Reading mutations in a minibinder against a DUF3805 protein

The target is a DUF3805 domain-containing protein from Methanomassiliicoccales, or possibly one domain of it: MTDAKGIMERFIRDYYGMFGKFKIDEDSDESYATASSPDGDSTSMVGLEISTNADSDFESKCDFIKTKQKRLGPMGNAESFIYPSGFDEHYGVILNYDIHGKKGGFFYYTGRKGCLTVSIQAYHTQAMEAIPESERNALIDAVFSAIKR

The starting design is an 89-residue minibinder: MELRKLVIIVPYQEKILPYFQEAKELFEQIKSLEVEDGKLRITVEFLEDEKEEADFILDIIFSLVRIMYRRVKVTVELDGEATEEILKE

Modelled complex:
């Protein structure tokens, strides 16, 4: 399955975690989908992009993520992480911050499986902590499982 | 110490405003959010010794825009000199 909107809809519907209350943006389609929290006191969102131009897209996505890590590392805790899930190539960075007791962060993940490149991006604020590792990994696993089918 | 003014102009969508309102609460350097003619104008003022904070704020803004838009052009003005930047194709 390579339908980004469908993958996001299924994940949100079936998932217990923080993403389970998100609403799909109506501009979502087969190549790009976003979902966000409806809660006015908490602002979080997730983006999923699926591309069929795997060679150049994966390298480009990785370069973007590495640039983010380099620019943001001095100001926040920007660290690469390793979570293959099942992708042939992958790269991930998570940035966590704490500003006046408000904690939040971003994670970026790109994975390649055959000719498909996926890009997962998430922003989460107003939590007591950054996006938990288990929530991040659950989304990555759901995306891989969907595209494998 | 010299006060610098950074203005970021992005296409406006109602769904993005709460994220930028939260950013304005977190960063005192973000002075205003103005919606006009289908665009959101984000004004950041910083002292020269706050350049690293301004860079961080800019990266936060660009990250938010990049998540929310498939294709987008963003205008950045520094002390009145404008450039156009394409964040996503």

The site is a sheet flanked by helix. The target's strands present Tyr32, Met45, Tyr97, Ile99, Phe106 and Tyr123, and its helical flank adds Lys68, Arg71, Leu72 and Met75. Two binder helices lie across this surface. All structures and effects here come from computed predictions of the interface, not from measurement. Each variant is compared with the parent sequence, the best design so far, which is replaced only when a variant ranks higher.

What does Y19L+L64I do, given that binder Tyr19 in the first helix hydrogen-bonds to the target's Ser44 backbone, and both it and binder Leu64 in the second touch target Tyr123? The variant ranks lower, with no reliably predicted complex. Lost packing around Tyr123 is plausible, but neither mutation can be singled out.

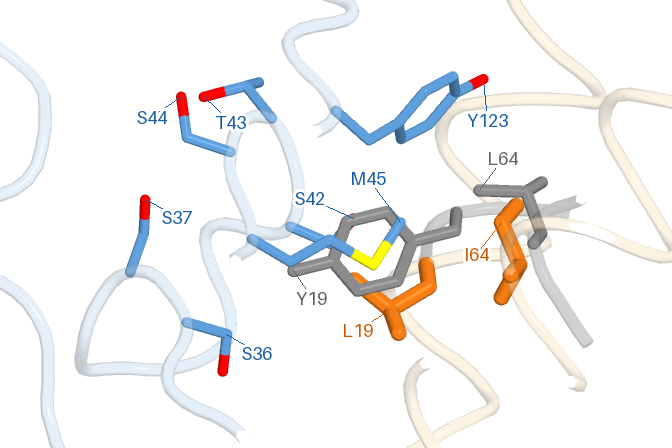
Y19L+L64I near target Ser44, Met45 and Tyr123, with old side chains gray, new ones orange and target residues blue. The close-ups each come from a single predicted structure, whose polar contacts are dashed; the discussion ignores those that don't recur across predictions.

Binder Glu25 forms a salt bridge with target Lys102, and binder Ile60 rests on target Phe106, so how does E25G+I60V fare? It ranks about the same. The bridge goes, while Val60 touches target Phe106 and Tyr123, suggesting that this charge pair is dispensable.

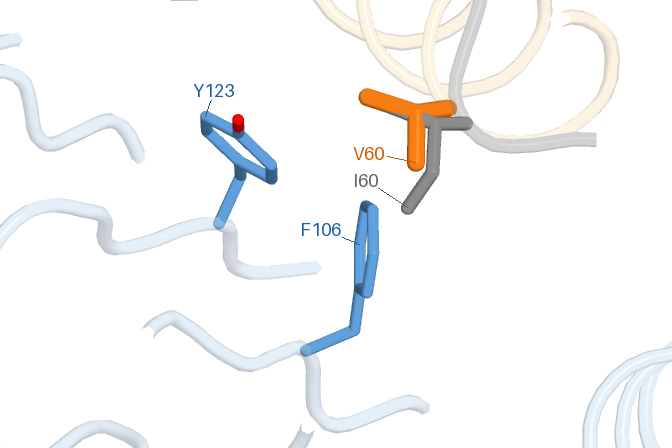
I60V beside target Phe106 and Tyr123.

What about F27Y, at a binder loop residue lying against target Ile99? The mutation is computed to be unfavorable, and the binder's placement becomes uncertain. Tyrosine adds only a hydroxyl, which may be costly to bury against a nonpolar neighbor.

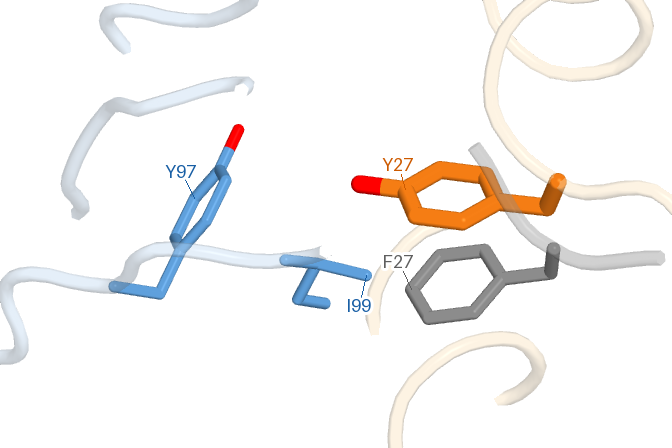
F27Y with target Tyr97 and Ile99.

How does Y19L+S63D compare, replacing the binder's Tyr19 on target Met45 and its Ser63, which hydrogen-bonds to target Lys68 and Tyr108? The ranking holds steady. Leu19 loses the backbone bond but still touches target Met45 and Tyr123, while Asp63 forms a salt bridge with Lys68. Either leucine is tolerated or the aspartate offsets its cost.

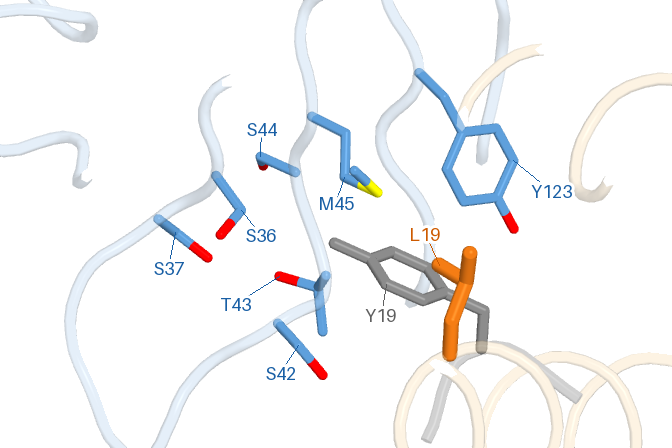
Y19L near target Thr43, Ser44, Met45 and Tyr123.

Binder Arg70, in a loop, pairs with target Asp29 and leans on target Tyr32; what follows from R70K? This variant ranks higher and becomes the parent sequence. Lys70 keeps both contacts and adds a hydrogen bond to target Ser31, so its compact charged tip may fit this edge better.

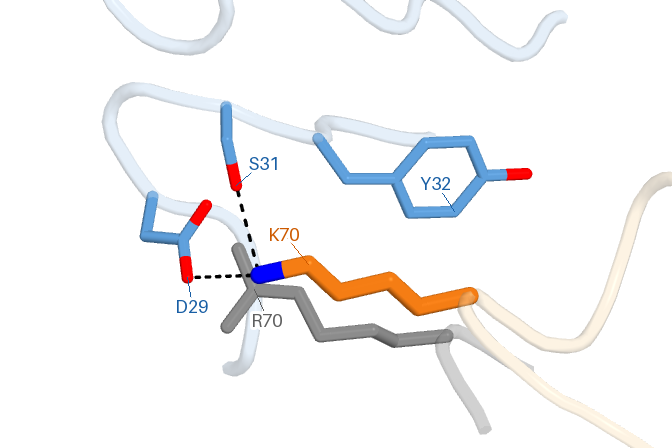
R70K with target Asp29, Ser31 and Tyr32.

What happens with S63M, where the binder's serine now sits against target Phe106? The effect is neutral. Methionine also reaches target Leu72 and Tyr108, so there seems to be room here, but little reward for filling it.

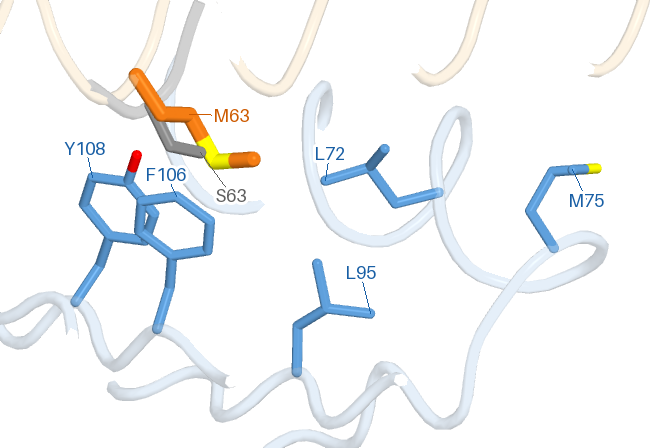
S63M among target Leu72, Phe106 and Tyr108.

Binder Glu22 hydrogen-bonds to target Thr43 and Thr125, and binder Phe62 touches target Pro74; where does E22H+F62A land? It ranks level with the parent sequence. His22 rests on Thr125 without those bonds, and Ala62 only grazes target Lys68. Neither original side chain appears essential.

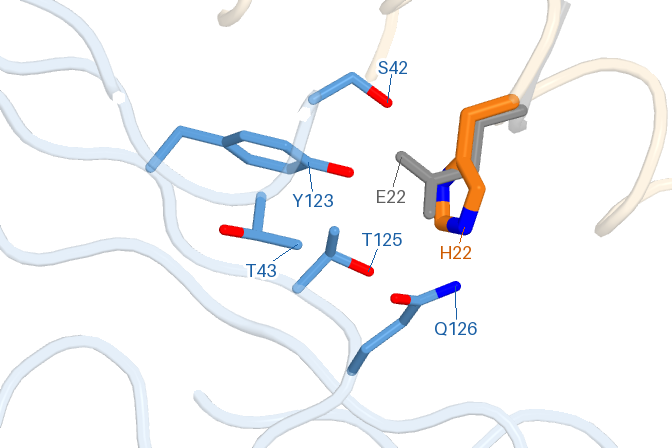
E22H near target Thr43 and Thr125.

What comes of E25R+I60F, when binder Glu25 now has no lasting partner and binder Ile60 touches target Tyr97? The pair is computed to be favorable, and both mutations are carried forward. Phe60 spans target Tyr97, Phe106 and Tyr123, while Arg25 remains unengaged. A ring nestled among aromatic residues is a plausible explanation, though neither mutation is tested alone.

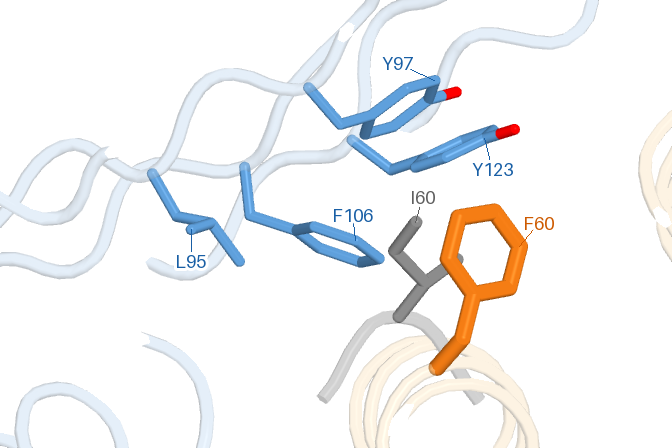
I60F among target Tyr97, Phe106 and Tyr123.

Does R71Q matter, at a binder strand residue with no regular target contact? The rank is essentially unchanged. Glutamine finds no partner either, and the few polar contacts that rearrange elsewhere seem to have little net effect.

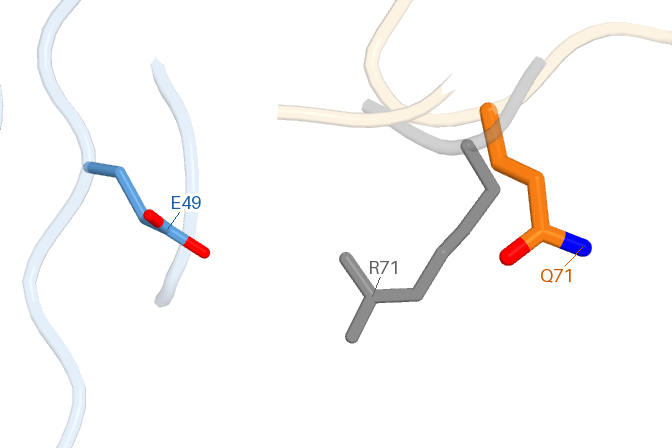
R71Q with target Glu49.

What about Y19M+I67A, where binder Tyr19 covers target Thr43 through Met45 and binder Ile67 fits among target Met45, Val46, Phe106 and Gln121 through Tyr123? It ranks far lower, and no dependable binding arrangement is predicted. Alanine probably leaves a hollow over the sheet, and methionine lacks tyrosine's hydroxyl; either could contribute.

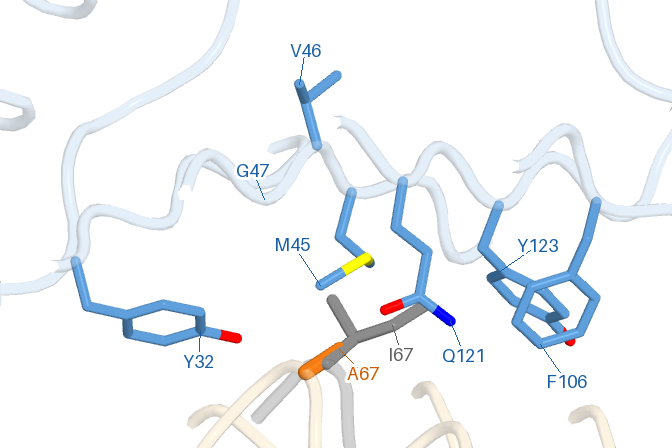
I67A amid target Met45, Val46, Phe106, Gln121 and Tyr123.

With binder Glu22 bonded to target Thr125 and binder Glu53 just brushing target Met75, how does E22D+E53K do? It ranks much as the parent sequence does. Asp22 bonds to target Thr43 instead, and Lys53 makes no persistent contact, so one threonine may serve as well as the other.

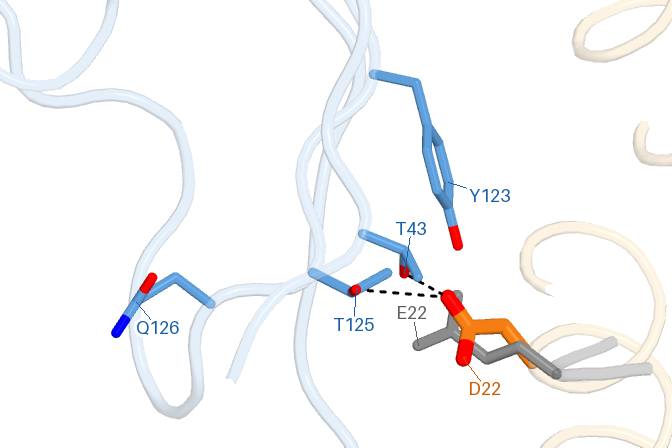
E22D near target Thr43 and Thr125.

Binder Leu64 lies among target Met45, Phe106 and Tyr123, and the binder's strand residue Lys88 hydrogen-bonds to target Tyr32; what does L64F+K88E bring? It is computed to be strongly unfavorable. The binder shifts, its new phenylalanine keeps only Tyr123, and Glu88 has no stable partner. The ring may be too bulky, although the charge reversal could also matter.

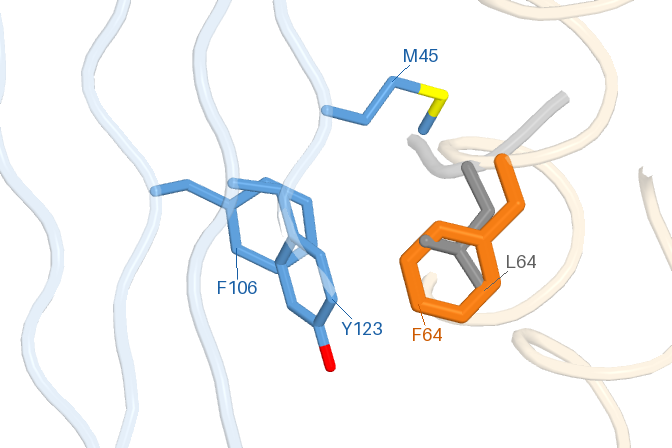
L64F with target Met45, Phe106 and Tyr123.

Where does S63Q+Y69A rank, with binder Ser63 bonded to target Lys68 and Tyr108 and the binder's loop residue Tyr69 skimming target Tyr32? Far lower, and without a trustworthy predicted complex. Position 63 accepted other residues earlier, so Tyr69 might support the binder's own loop, but the contacts do not settle the cause.

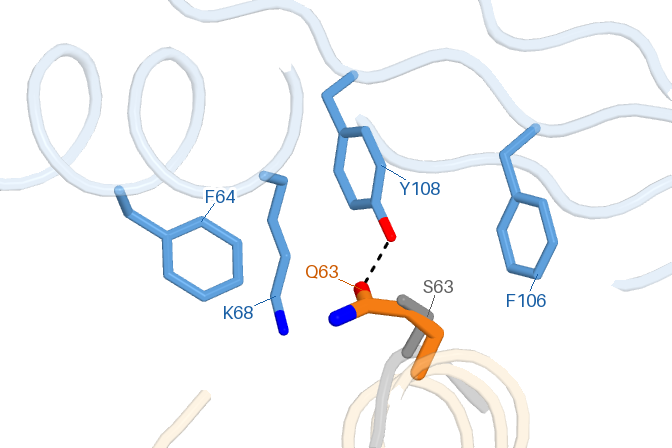
S63Q near target Lys68, Phe106 and Tyr108.

What is the effect of F56A+L64I, when binder Phe56 presses on target Leu72 and Met75 and binder Leu64 sits over the sheet? This variant ranks far lower. Ala56 hardly reaches its neighbors, and Ile64 retains only target Met45. Thinner hydrophobic packing at either or both sites is the likely cost.

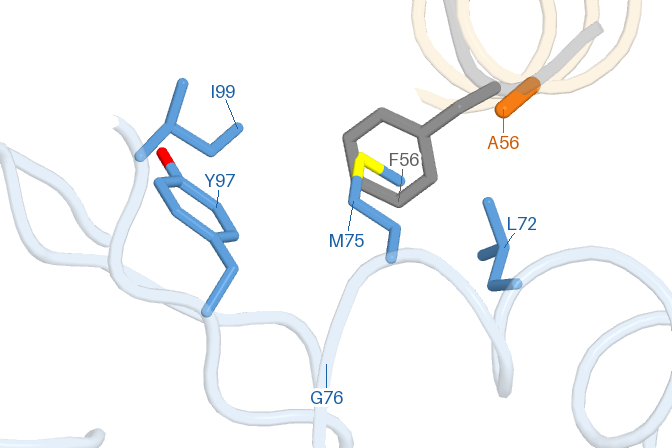
F56A beside target Leu72 and Met75.

How about E22Q, which removes the charge from the binder glutamate bonded to target Thr125? It is computed to be unfavorable. Gln22 hydrogen-bonds to target Thr43 and Tyr123, while binder Tyr19 loses its packing against target Ser44. That disturbance may matter; charge alone is a poor explanation, since histidine was tolerated here.

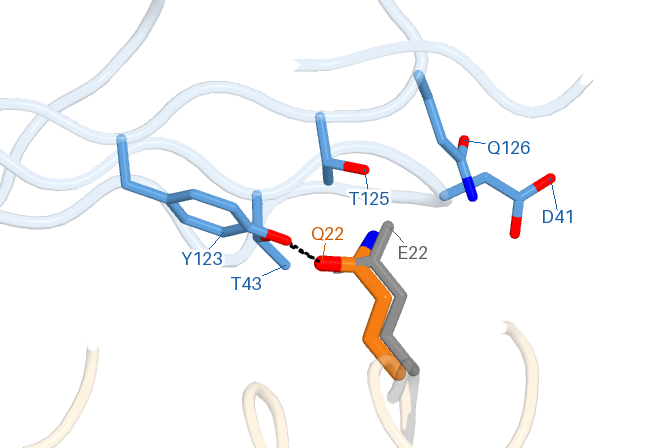
E22Q near target Thr43, Tyr123 and Thr125.

What does F56Y+E89S do to a binder whose Phe56 touches target Leu72 and Met75 and whose terminal Glu89 has no settled contact? The variant ranks higher and becomes the parent sequence. Tyr56 keeps that packing. Ser89 lies against target Tyr32, hydrogen-bonds to target Glu49, and makes backbone-mediated bonds with target Lys61 and Gln121. Removing an acidic side chain near Glu49 may let the tail settle, but the tyrosine could share the credit.

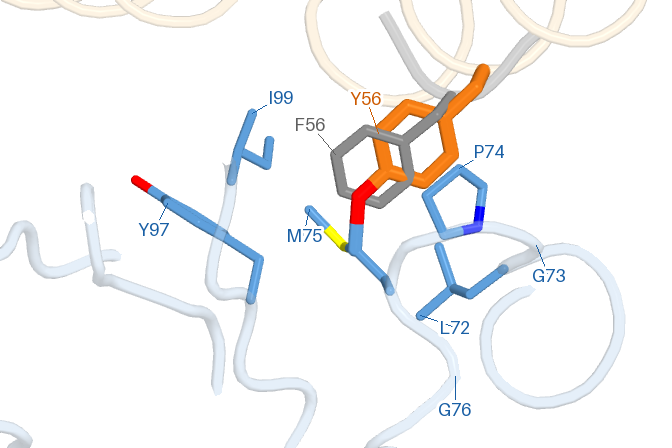
F56Y with target Leu72, Pro74 and Met75.

Binder Gln13 and Arg25 only graze target Asp27 and Lys102, respectively, so what does Q13R+R25K change? In rank, almost nothing. Arg13 forms salt bridges with target Asp25 and Asp27, while binder Lys25 stays marginal. Such bridges may barely repay the cost of displacing water.

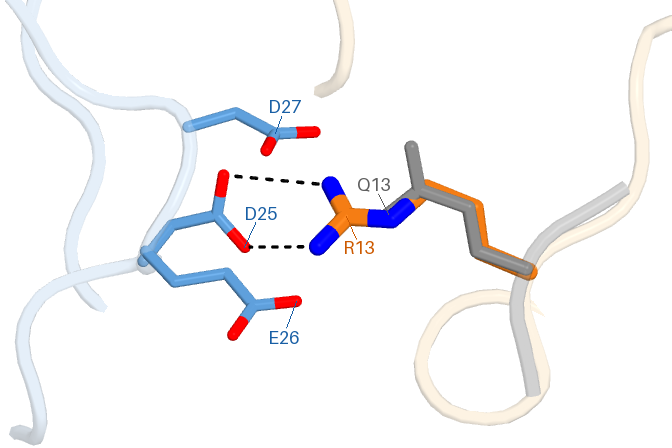
Q13R with target Asp25, Glu26 and Asp27.

How does I67S+S89N fare, replacing the binder's Ile67 on the sheet and its Ser89 beside target Glu49? The pair is computed to be strongly unfavorable. Ser67 touches target Met45 and bonds to target Gln121 but gives up most of the packing, and Asn89 loses the Glu49 bond. A small polar residue probably suits this nonpolar patch poorly, though the effects are not separated.

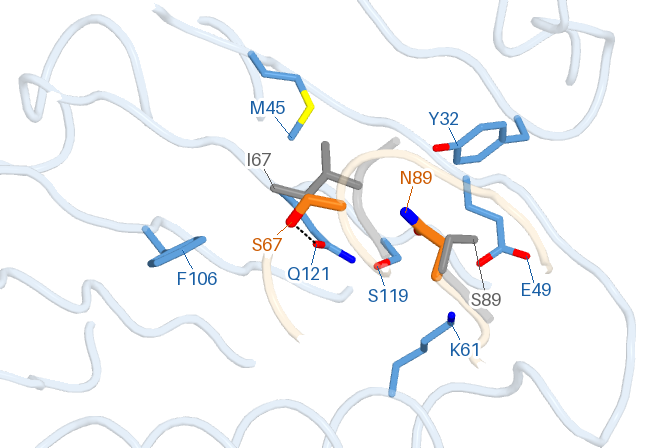
I67S+S89N among target Tyr32, Met45, Glu49 and Gln121.

What results from I16K+R66Q, where binder Ile16 has no consistent contact and binder Arg66 rests on target Phe64, with a backbone bond to target Tyr32? The variant ranks higher, and both mutations are kept. Gln66 retains those contacts, hydrogen-bonds to target Lys68 and adds a backbone bond with target Gln121; Lys16 only brushes the target. A neutral amide may suit the neighborhood of Lys68 better than a positive charge, though Lys16 may also contribute.

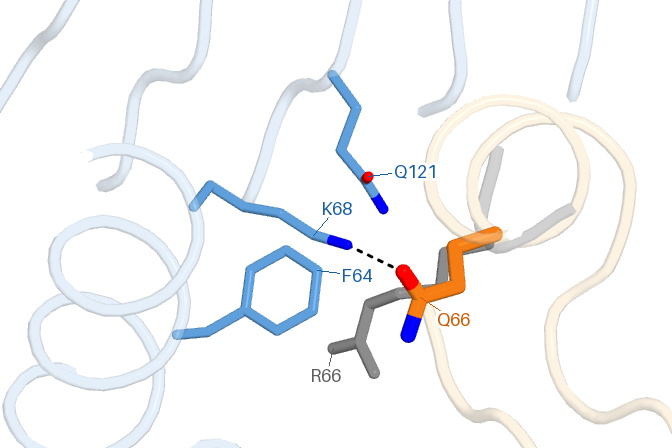
R66Q with target Phe64, Lys68 and Gln121.

The best design overall carries I16K+E25R+F56Y+I60F+R66Q+R70K+E89S, ranks far higher than the start, and has a confidently predicted interface: MELRKLVIIVPYQEKKLPYFQEAKRLFEQIKSLEVEDGKLRITVEFLEDEKEEADYILDFIFSLVQIMYKRVKVTVELDGEATEEILKS

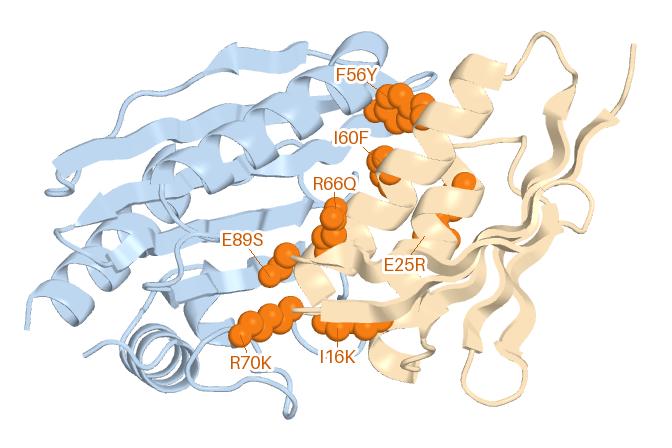
The final complex, with the target pale blue, the binder pale orange and side chains that differ from the start as orange spheres.

What, then, does this target want? The predictions favor a hydrophobic face on the binder's second helix: Tyr56 against target Leu72 and Met75, Phe60 among the target's aromatic rings, and Leu64 and Ile67 over target Met45, Phe106 and Tyr123. Binder Tyr19 and Phe27 extend that face. Around it, they favor lysine at binder position 70, a neutral amide at 66 and a small polar residue at 89, although much of this evidence comes from paired mutations.

Extra peripheral salt bridges earn little in these predictions. They disfavor tyrosine at binder position 27 and glutamine at 22, as well as S63Q+Y69A and the variants that shrink position 56 or 67 or reshape the leucine at 64.